Designing a nanobody against a zinc ribbon protein

The nanobody covered a patch of strands and loops on a zinc ribbon domain-containing protein from Chloroflexota. This surface offered a phenylalanine, several lysines and arginines, and backbone available for hydrogen bonding. All structures and binding effects here came from computation, not measurement.

Target sequence: MVKVRCFKCGNAFQLTEQYIANELAAQGIDGKPSHYVAECPQCRQANKVSLKRVRLPEPESAEGQEGQEA

Starting nanobody: QVKLEESGGGSVQTGGSLRLTCAASGRTSSDDIAGWFRQAPGKEREFVSGIDWDTGTAGYADSVKGRFTISRDNAKNTVDLQMNSLKPEDTAIYYCAAAEFGLYEDDDNDEDYWGQGTQVTVSS

Predicted structure:
Amino acid sequence: MVKVRCFKCGNAFQLTEQYIANELAAQGIDGKPSHYVAECPQCRQANKVSLKRVRLPEPESAEGQEGQEA
Amino acid sequence: QVKLEESGGGSVQTGGSLRLTCAASGRTSSDDIAGWFRQAPGKEREFVSGIDWDTGTAGYADSVKGRFTISRDNAKNTVDLQMNSLKPEDTAIYYCAAAEFGLYEDDDNDEDYWGQGTQVTVSS
């Protein structure tokens, strides 16, 4: 879990590493950038979230990803 | 390395005003977020106000909206919190904070900078 405190409204919200990985893949971003831009669910303010200490899993994009397991 | 120094704390009566100043020496990036947090006895630290150094976009906790105003001065590297219409529930230690990205209360995050805190006491 990546915790974010919105600098504008103070709302604390969380993003899963899987959600971040999937969003970056959907944007066509290869690798891990230094930060992710998250929109606050309460006030919609964009907040930069550091990824320097975040470990991202492999993306599972819904558009291009089929389940591989039987 | 950024060093934060707070000033302006003190004691006032209900309805009074105080202005807190945070001096951010050593700051070199325009992508920083700065803000104020406070901690009352027996409570967790809580968000008060935040500001984007670059854009000046400001925000506030609901409990202080309309009473507190945050501002920054990029030339002086200061962030001020003007506190008006103070109430006893505003009594707390106020901390200035700054970060390159988002503000975290994280004990292992060396990228977040915190001041020593300044006491604000509002008597009835």
């Amino acid at each position: 879990m990546v915790k974010v405190r919105c600098f504008k409204c103070g709302n604390a919200f969380q993003l899963t590493e899987q959600y971040i990985a999937n969003e970056l893949a959907a944007q066509g971003i290869d690798g891990k950038p230094s930060h992710y831009v998250a929109e606050c669910p309460q006030c919609r303010q964009a907040n930069k979230v550091s990824l320097k200490r975040v470990r991202l899993p492999e993306p599972e994009s819904a558009e291009g990803q089929e389940g591989q397991e039987a | 390395q950024v060093k934060l120094e707070e000033s302006g704390g003190g004691s006032v009566q209900t309805g009074g005003s105080l202005r807190l100043t945070c001096a951010a020496s050593g700051r070199t990036s325009s992508d920083d977020i700065a803000g104020w947090f406070r901690q009352a006895p027996g409570k967790e630290r809580e968000f008060v106000s935040g500001i984007d150094w670059d854009t000046g976009t400001a925000g506030y906790a609901d409990s202080v909206k309309g009473r507190f105003t945050i501002s920054r001065d990029n030339a002086k590297n200061t962030v001020d919190l003007q506190m008006n219409s103070l109430k006893p529930e505003d009594t707390a230690i106020y901390y200035c904070a700054a970060a390159e990205f988002g503000l975290y209360e994280d004990d292992d995050n060396d990228e977040d900078y915190w001041g020593q805190g300044t006491q604000v006491t509002v008597s009835s």

Numbering runs sequentially along each chain, without an antibody scheme. Initially, the binder's Ile33, Phe47, Asp52 and Thr57 surrounded target Phe7, while its third complementarity-determining region (CDR3) lay along target Lys48 to Lys52. Each variant was built on, and compared with, the best design so far.

The first variant carried p.Glu105Ala in CDR3 and was predicted to match the starting design. Neither residue touched the target consistently, which may explain why the charge was dispensable. The mutation was not kept.

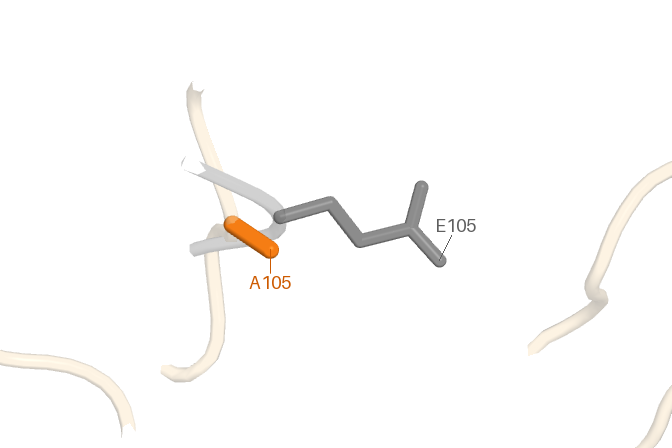
The p.Glu105Ala site, with no target residue close enough to draw; close-ups show old side chains in gray, new ones in orange and target residues in blue. Here and below, any dashes link polar atoms that lie close in one sampled model; the description keeps to bonds found in a majority of the models.

Predicted affinity following p.Asp52Pro in CDR2 and p.Tyr104Glu in CDR3 turned out lower. Asp52 had rested against target Phe7, while Tyr104 had touched target Lys3 and hydrogen-bonded to the Ser50 backbone. No reliable pose emerged, and either mutation could have been responsible.

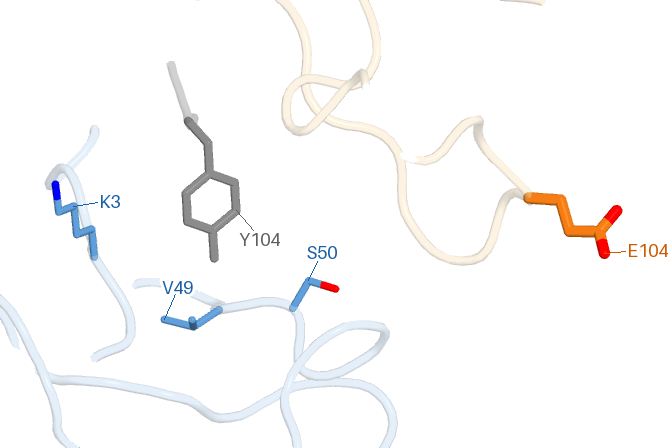
The p.Tyr104Glu mutation, overlaid on the earlier pose, with target Lys3, Val49 and Ser50.

The CDR2 variant with p.Gly50Leu and p.Ala58Asp was expected to lose affinity. The original small residues had only grazed target Phe7 and Lys8, respectively. Larger ones may have crowded that loop, but the variant's placement was too uncertain to tell.

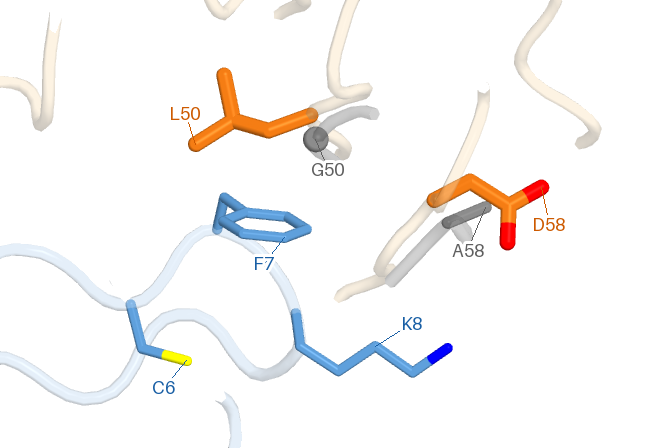
The p.Gly50Leu and p.Ala58Asp mutations with target Cys6, Phe7 and Lys8.

The computed effect of p.Phe101Tyr with p.Asn109Asp, both in CDR3, was negligible. Tyr101 retained the ring's contacts with target His35, Lys48 and Ser50 and added Val49. Asp109 turned a glancing contact with target Arg53 into a salt bridge. Extra contacts brought no evident gain, and the starting design remained the best so far.

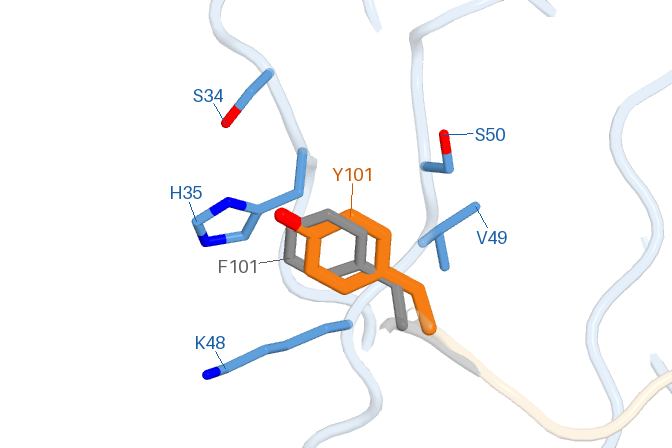
The p.Phe101Tyr mutation with target His35, Lys48, Val49 and Ser50.

With p.Ile33Pro in CDR1 and p.Thr57Val in CDR2, the binder roughly equalled the best design so far in predicted binding. Both positions still touched target Phe7, but the pose moved. Binder Phe101 left target His35 and Lys48, while binder Asp31 and Asp32 reached His35 and Asp54 paired with Lys48. These exchanges may have cancelled out, and neither mutation was kept.

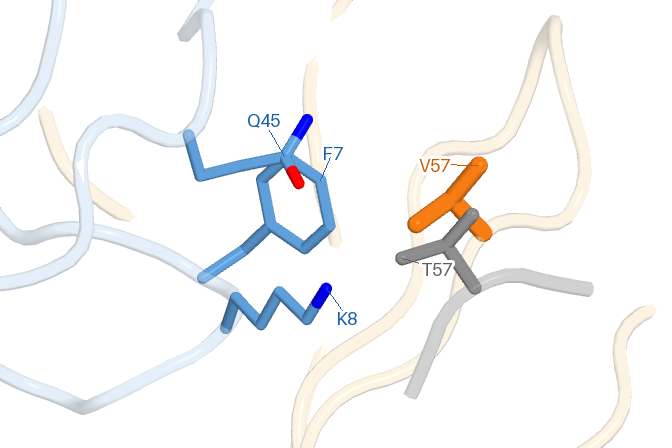
The p.Thr57Val mutation with target Phe7, Lys8 and Gln45.

Modelled affinity after p.Gly50Tyr fell sharply. Glycine had sat at the edge of target Phe7, and with tyrosine the binder found no convincing pose. There was probably no room for a ring.

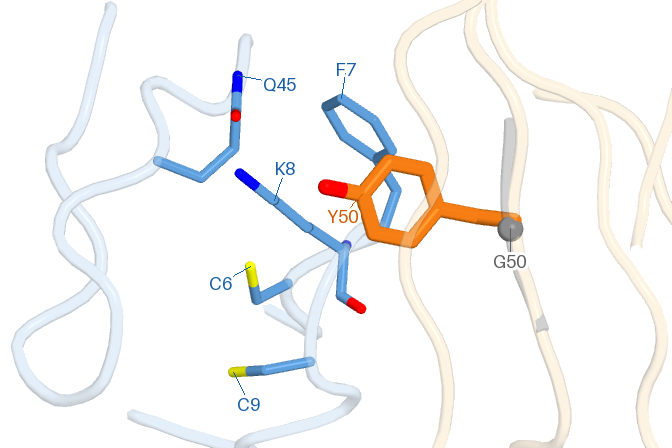
The p.Gly50Tyr mutation, overlaid on the earlier pose, with target Cys6, Phe7, Lys8 and Cys9.

The CDR3 variant with p.Leu103Phe and p.Glu105Ala was predicted to gain affinity. Leu103 had only brushed target Arg5, whereas Phe103 formed a backbone hydrogen bond with it and lay against Phe7. Ala105, at a previously disengaged position, bonded backbone to backbone with target Lys3 and touched Val4. This suggested that CDR3 had paired with the target strand. Since p.Glu105Ala alone had been neutral, the phenylalanine seemed necessary, though perhaps not sufficient. Both were carried forward.

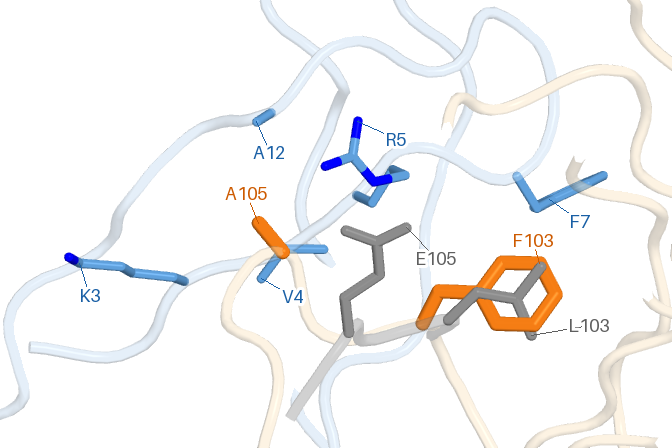
The p.Leu103Phe and p.Glu105Ala mutations with target Lys3, Val4, Arg5 and Phe7, the old binder overlaid on the new pose.

The computed effect of p.Ile33Val on affinity was beneficial. Valine, one carbon smaller, still met target Phe7. Binder Phe103 gained contact with target Arg5, and binder Asp31 took over the salt bridge to Lys48 from Asp32. The shorter side chain may have let the surfaces settle together. This became the best design so far.

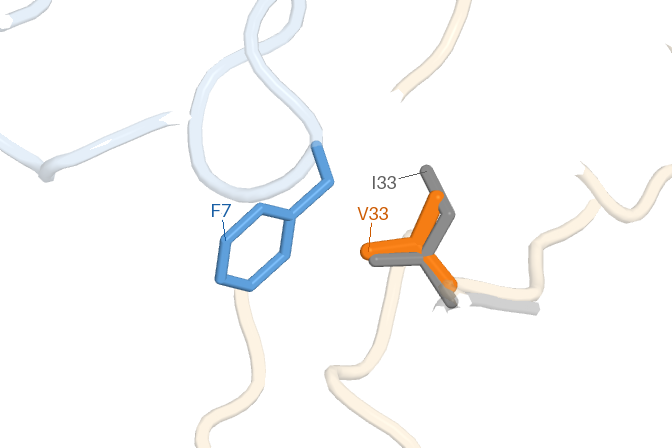
The p.Ile33Val mutation with target Phe7.

Carrying p.Thr57Arg and p.Ala105Asp, the binder underperformed the best design so far in predicted binding. Arg57 exchanged contact with target Phe7 for a hydrogen bond to Gln45 and brought positive charge near Lys8. Asp105 kept its backbone bond and formed a salt bridge with target Arg5, which binder Phe47 no longer touched. Charge repulsion was a plausible cost, but neither mutation was isolated.

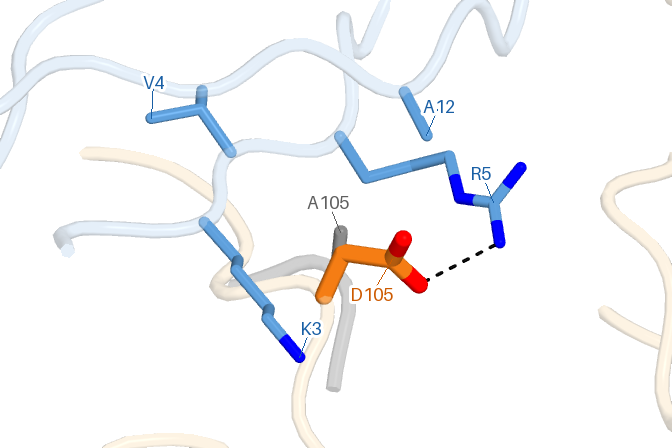
The p.Ala105Asp mutation with target Lys3, Val4, Arg5 and Ala12.

Predicted affinity following p.Ala105Val was lower. Valine made the same backbone bond to target Lys3 and touched Lys3, Val4 and Arg5 as alanine had, so the contacts did not explain the loss.

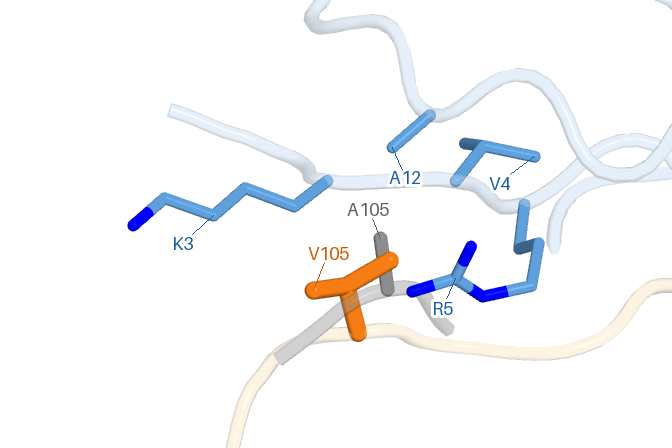
The p.Ala105Val mutation with target Lys3, Val4, Arg5 and Ala12.

The p.Gly102Arg variant in CDR3 was expected to lose much affinity. Arginine touched target Val4 and Val49 but lacked glycine's backbone hydrogen bond to Lys48. Binder Glu100 also lost its salt bridge to target Lys52, and Phe103 its contact with Arg5. A long, positive side chain probably disrupted the fit between the target's strands.

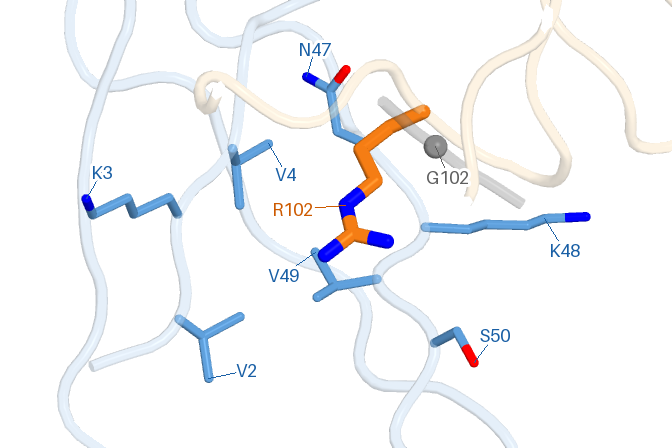
The p.Gly102Arg mutation with target Val4, Lys48 and Val49.

The modelled effect of p.Ile51Thr in CDR2 with p.Phe103Asp was strongly detrimental. Ile51 had scarcely reached target Phe7, whereas Phe103 had lain against both Arg5 and Phe7. Losing that ring was the likelier cause, though the paired mutations and the lack of a dependable pose left this open.

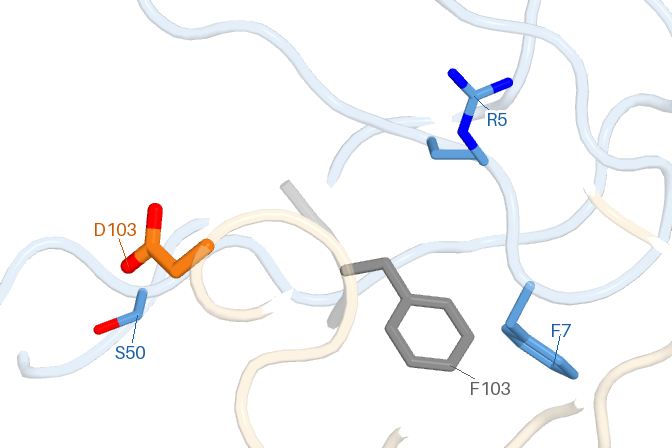
The p.Phe103Asp mutation, overlaid on the earlier pose, with target Arg5, Phe7 and Ser50.

With p.Gly50Met, the binder fell far below the best design so far in predicted binding and could not be placed reliably. Even a flexible side chain apparently could not fit where glycine had skimmed target Phe7, consistent with the leucine and tyrosine variants.

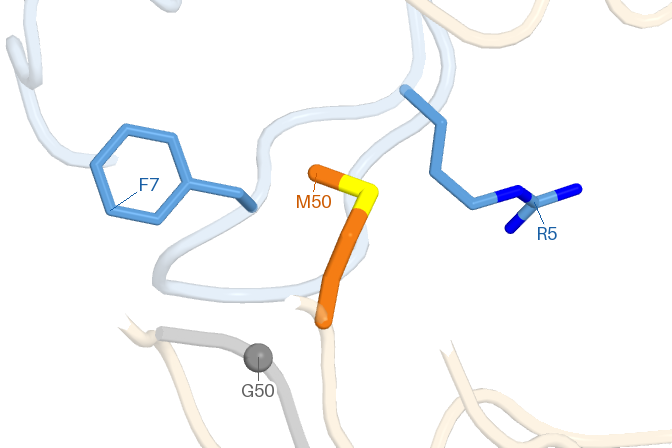
The p.Gly50Met mutation with target Arg5 and Phe7.

Computed affinity following p.Gly102Thr turned out higher. Threonine preserved the backbone bond to target Lys48, touched Val4, and added hydrogen bonds to Asn47 and the backbone of Arg5 and Phe7. Unlike arginine, its short, hydroxyl-bearing side chain seemed suited to linking the two target segments. Binder Phe103 lost contact with target Arg5, and Tyr104 its bond to Ser50, but this became the best design so far.

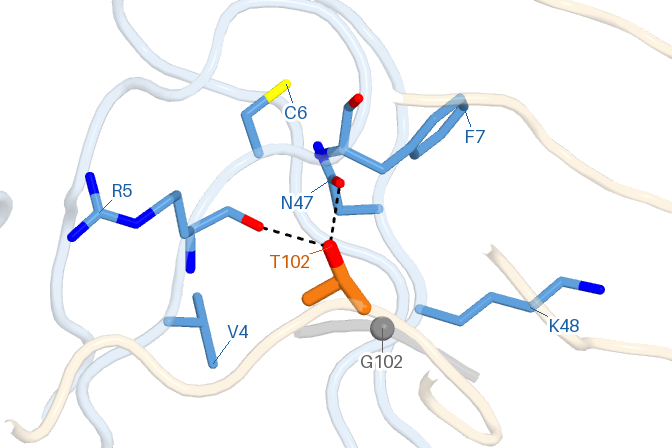
The p.Gly102Thr mutation with target Val4, Arg5, Phe7, Asn47 and Lys48.

The CDR3 variant with p.Ala99Ser and p.Asp112Ile was predicted to gain affinity. Neither position made lasting target contact before or after. Binder Thr102 gained contact with target Lys48 and Val49, Phe103 regained Arg5, and both Thr102 and Ala105 left Val4. Any benefit was presumably indirect, perhaps through loop shape, and could not be assigned to either mutation. Both were kept.

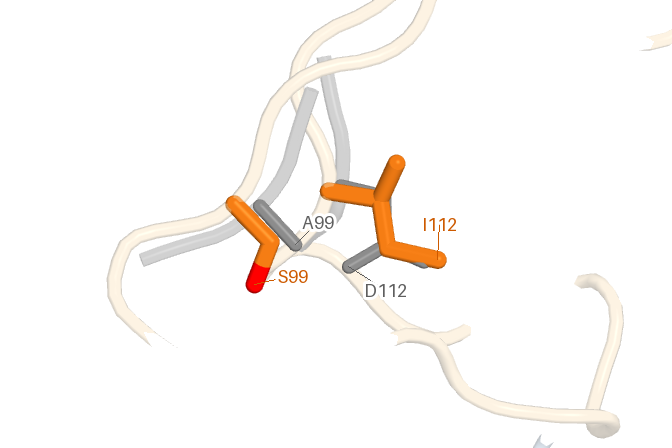
The p.Ala99Ser and p.Asp112Ile sites, with no target residue close enough to draw.

The expected effect of p.Phe101Val on affinity was detrimental. Valine still touched target Lys48 and Ser50 but no longer reached His35, and binder Glu100 lost its salt bridge to Lys52. With the earlier tyrosine variant, this suggested that the position benefited from an aromatic ring's reach.

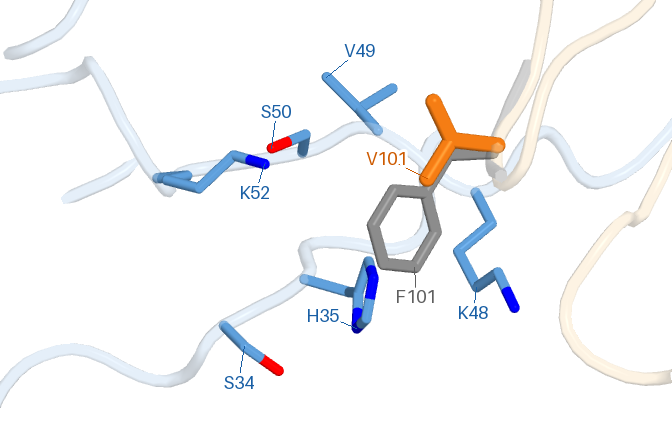
The p.Phe101Val mutation with target His35, Lys48, Ser50 and Lys52.

Carrying p.Thr102Ala and p.Tyr104His, the binder greatly underperformed the best design so far in predicted binding. Ala102 kept the backbone bond to target Lys48 but lost the hydrogen bonds to Arg5, Phe7 and Asn47. Tyr104 had regained its bond to the target's Ser50 backbone, which His104 did not make. Both losses may have contributed.

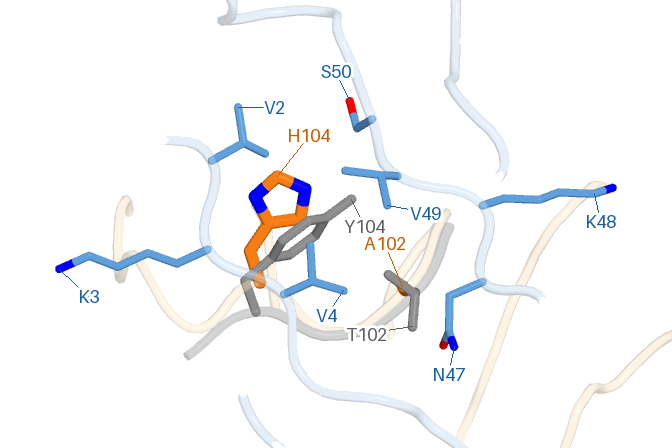
The p.Thr102Ala and p.Tyr104His mutations with target Lys3, Asn47, Lys48 and Ser50.

The best design overall combined p.Ile33Val, p.Ala99Ser, p.Gly102Thr, p.Leu103Phe, p.Glu105Ala and p.Asp112Ile. It was predicted to bind far better than the start, with a confidently modelled interface.

Final nanobody: QVKLEESGGGSVQTGGSLRLTCAASGRTSSDDVAGWFRQAPGKEREFVSGIDWDTGTAGYADSVKGRFTISRDNAKNTVDLQMNSLKPEDTAIYYCAASEFTFYADDDNDEIYWGQGTQVTVSS

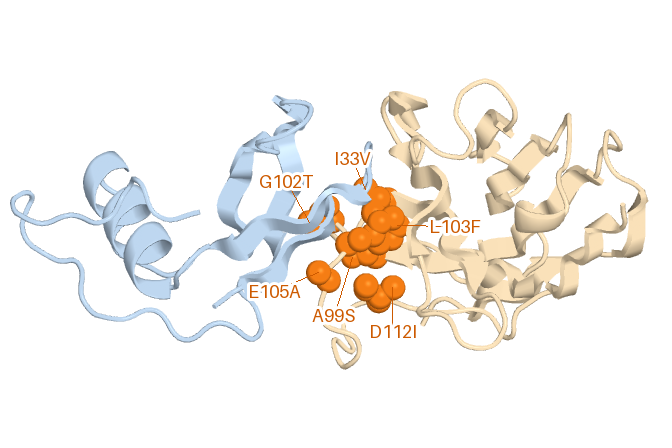
The final complex, with the target pale blue, the binder pale orange and side chains differing from the start as orange spheres.

Against this target, the predictions favored a CDR3 that made backbone hydrogen bonds to target Lys3, Arg5 and Lys48. Within that loop, they favored an aromatic ring at 101 reaching target His35, threonine at 102 linking the strands, phenylalanine at 103 against target Arg5 and Phe7, and a small alanine at 105. Tyr104 bonded to the target's Ser50 backbone, although it was never replaced alone. Around target Phe7, the preferred arrangement was a compact valine at binder position 33 and glycine at 50, alongside Phe47, Asp52 and Thr57. Binder Asp32, Glu100 and Asp110 paired with target Lys48, Lys52 and Arg53, yet variants that introduced new acidic partners showed no predicted gain. The predictions argued against bulk at binder position 50, arginine at 102 and valine at 101 or 105, and more tentatively against acid at 103 or positive charge beside target Lys8.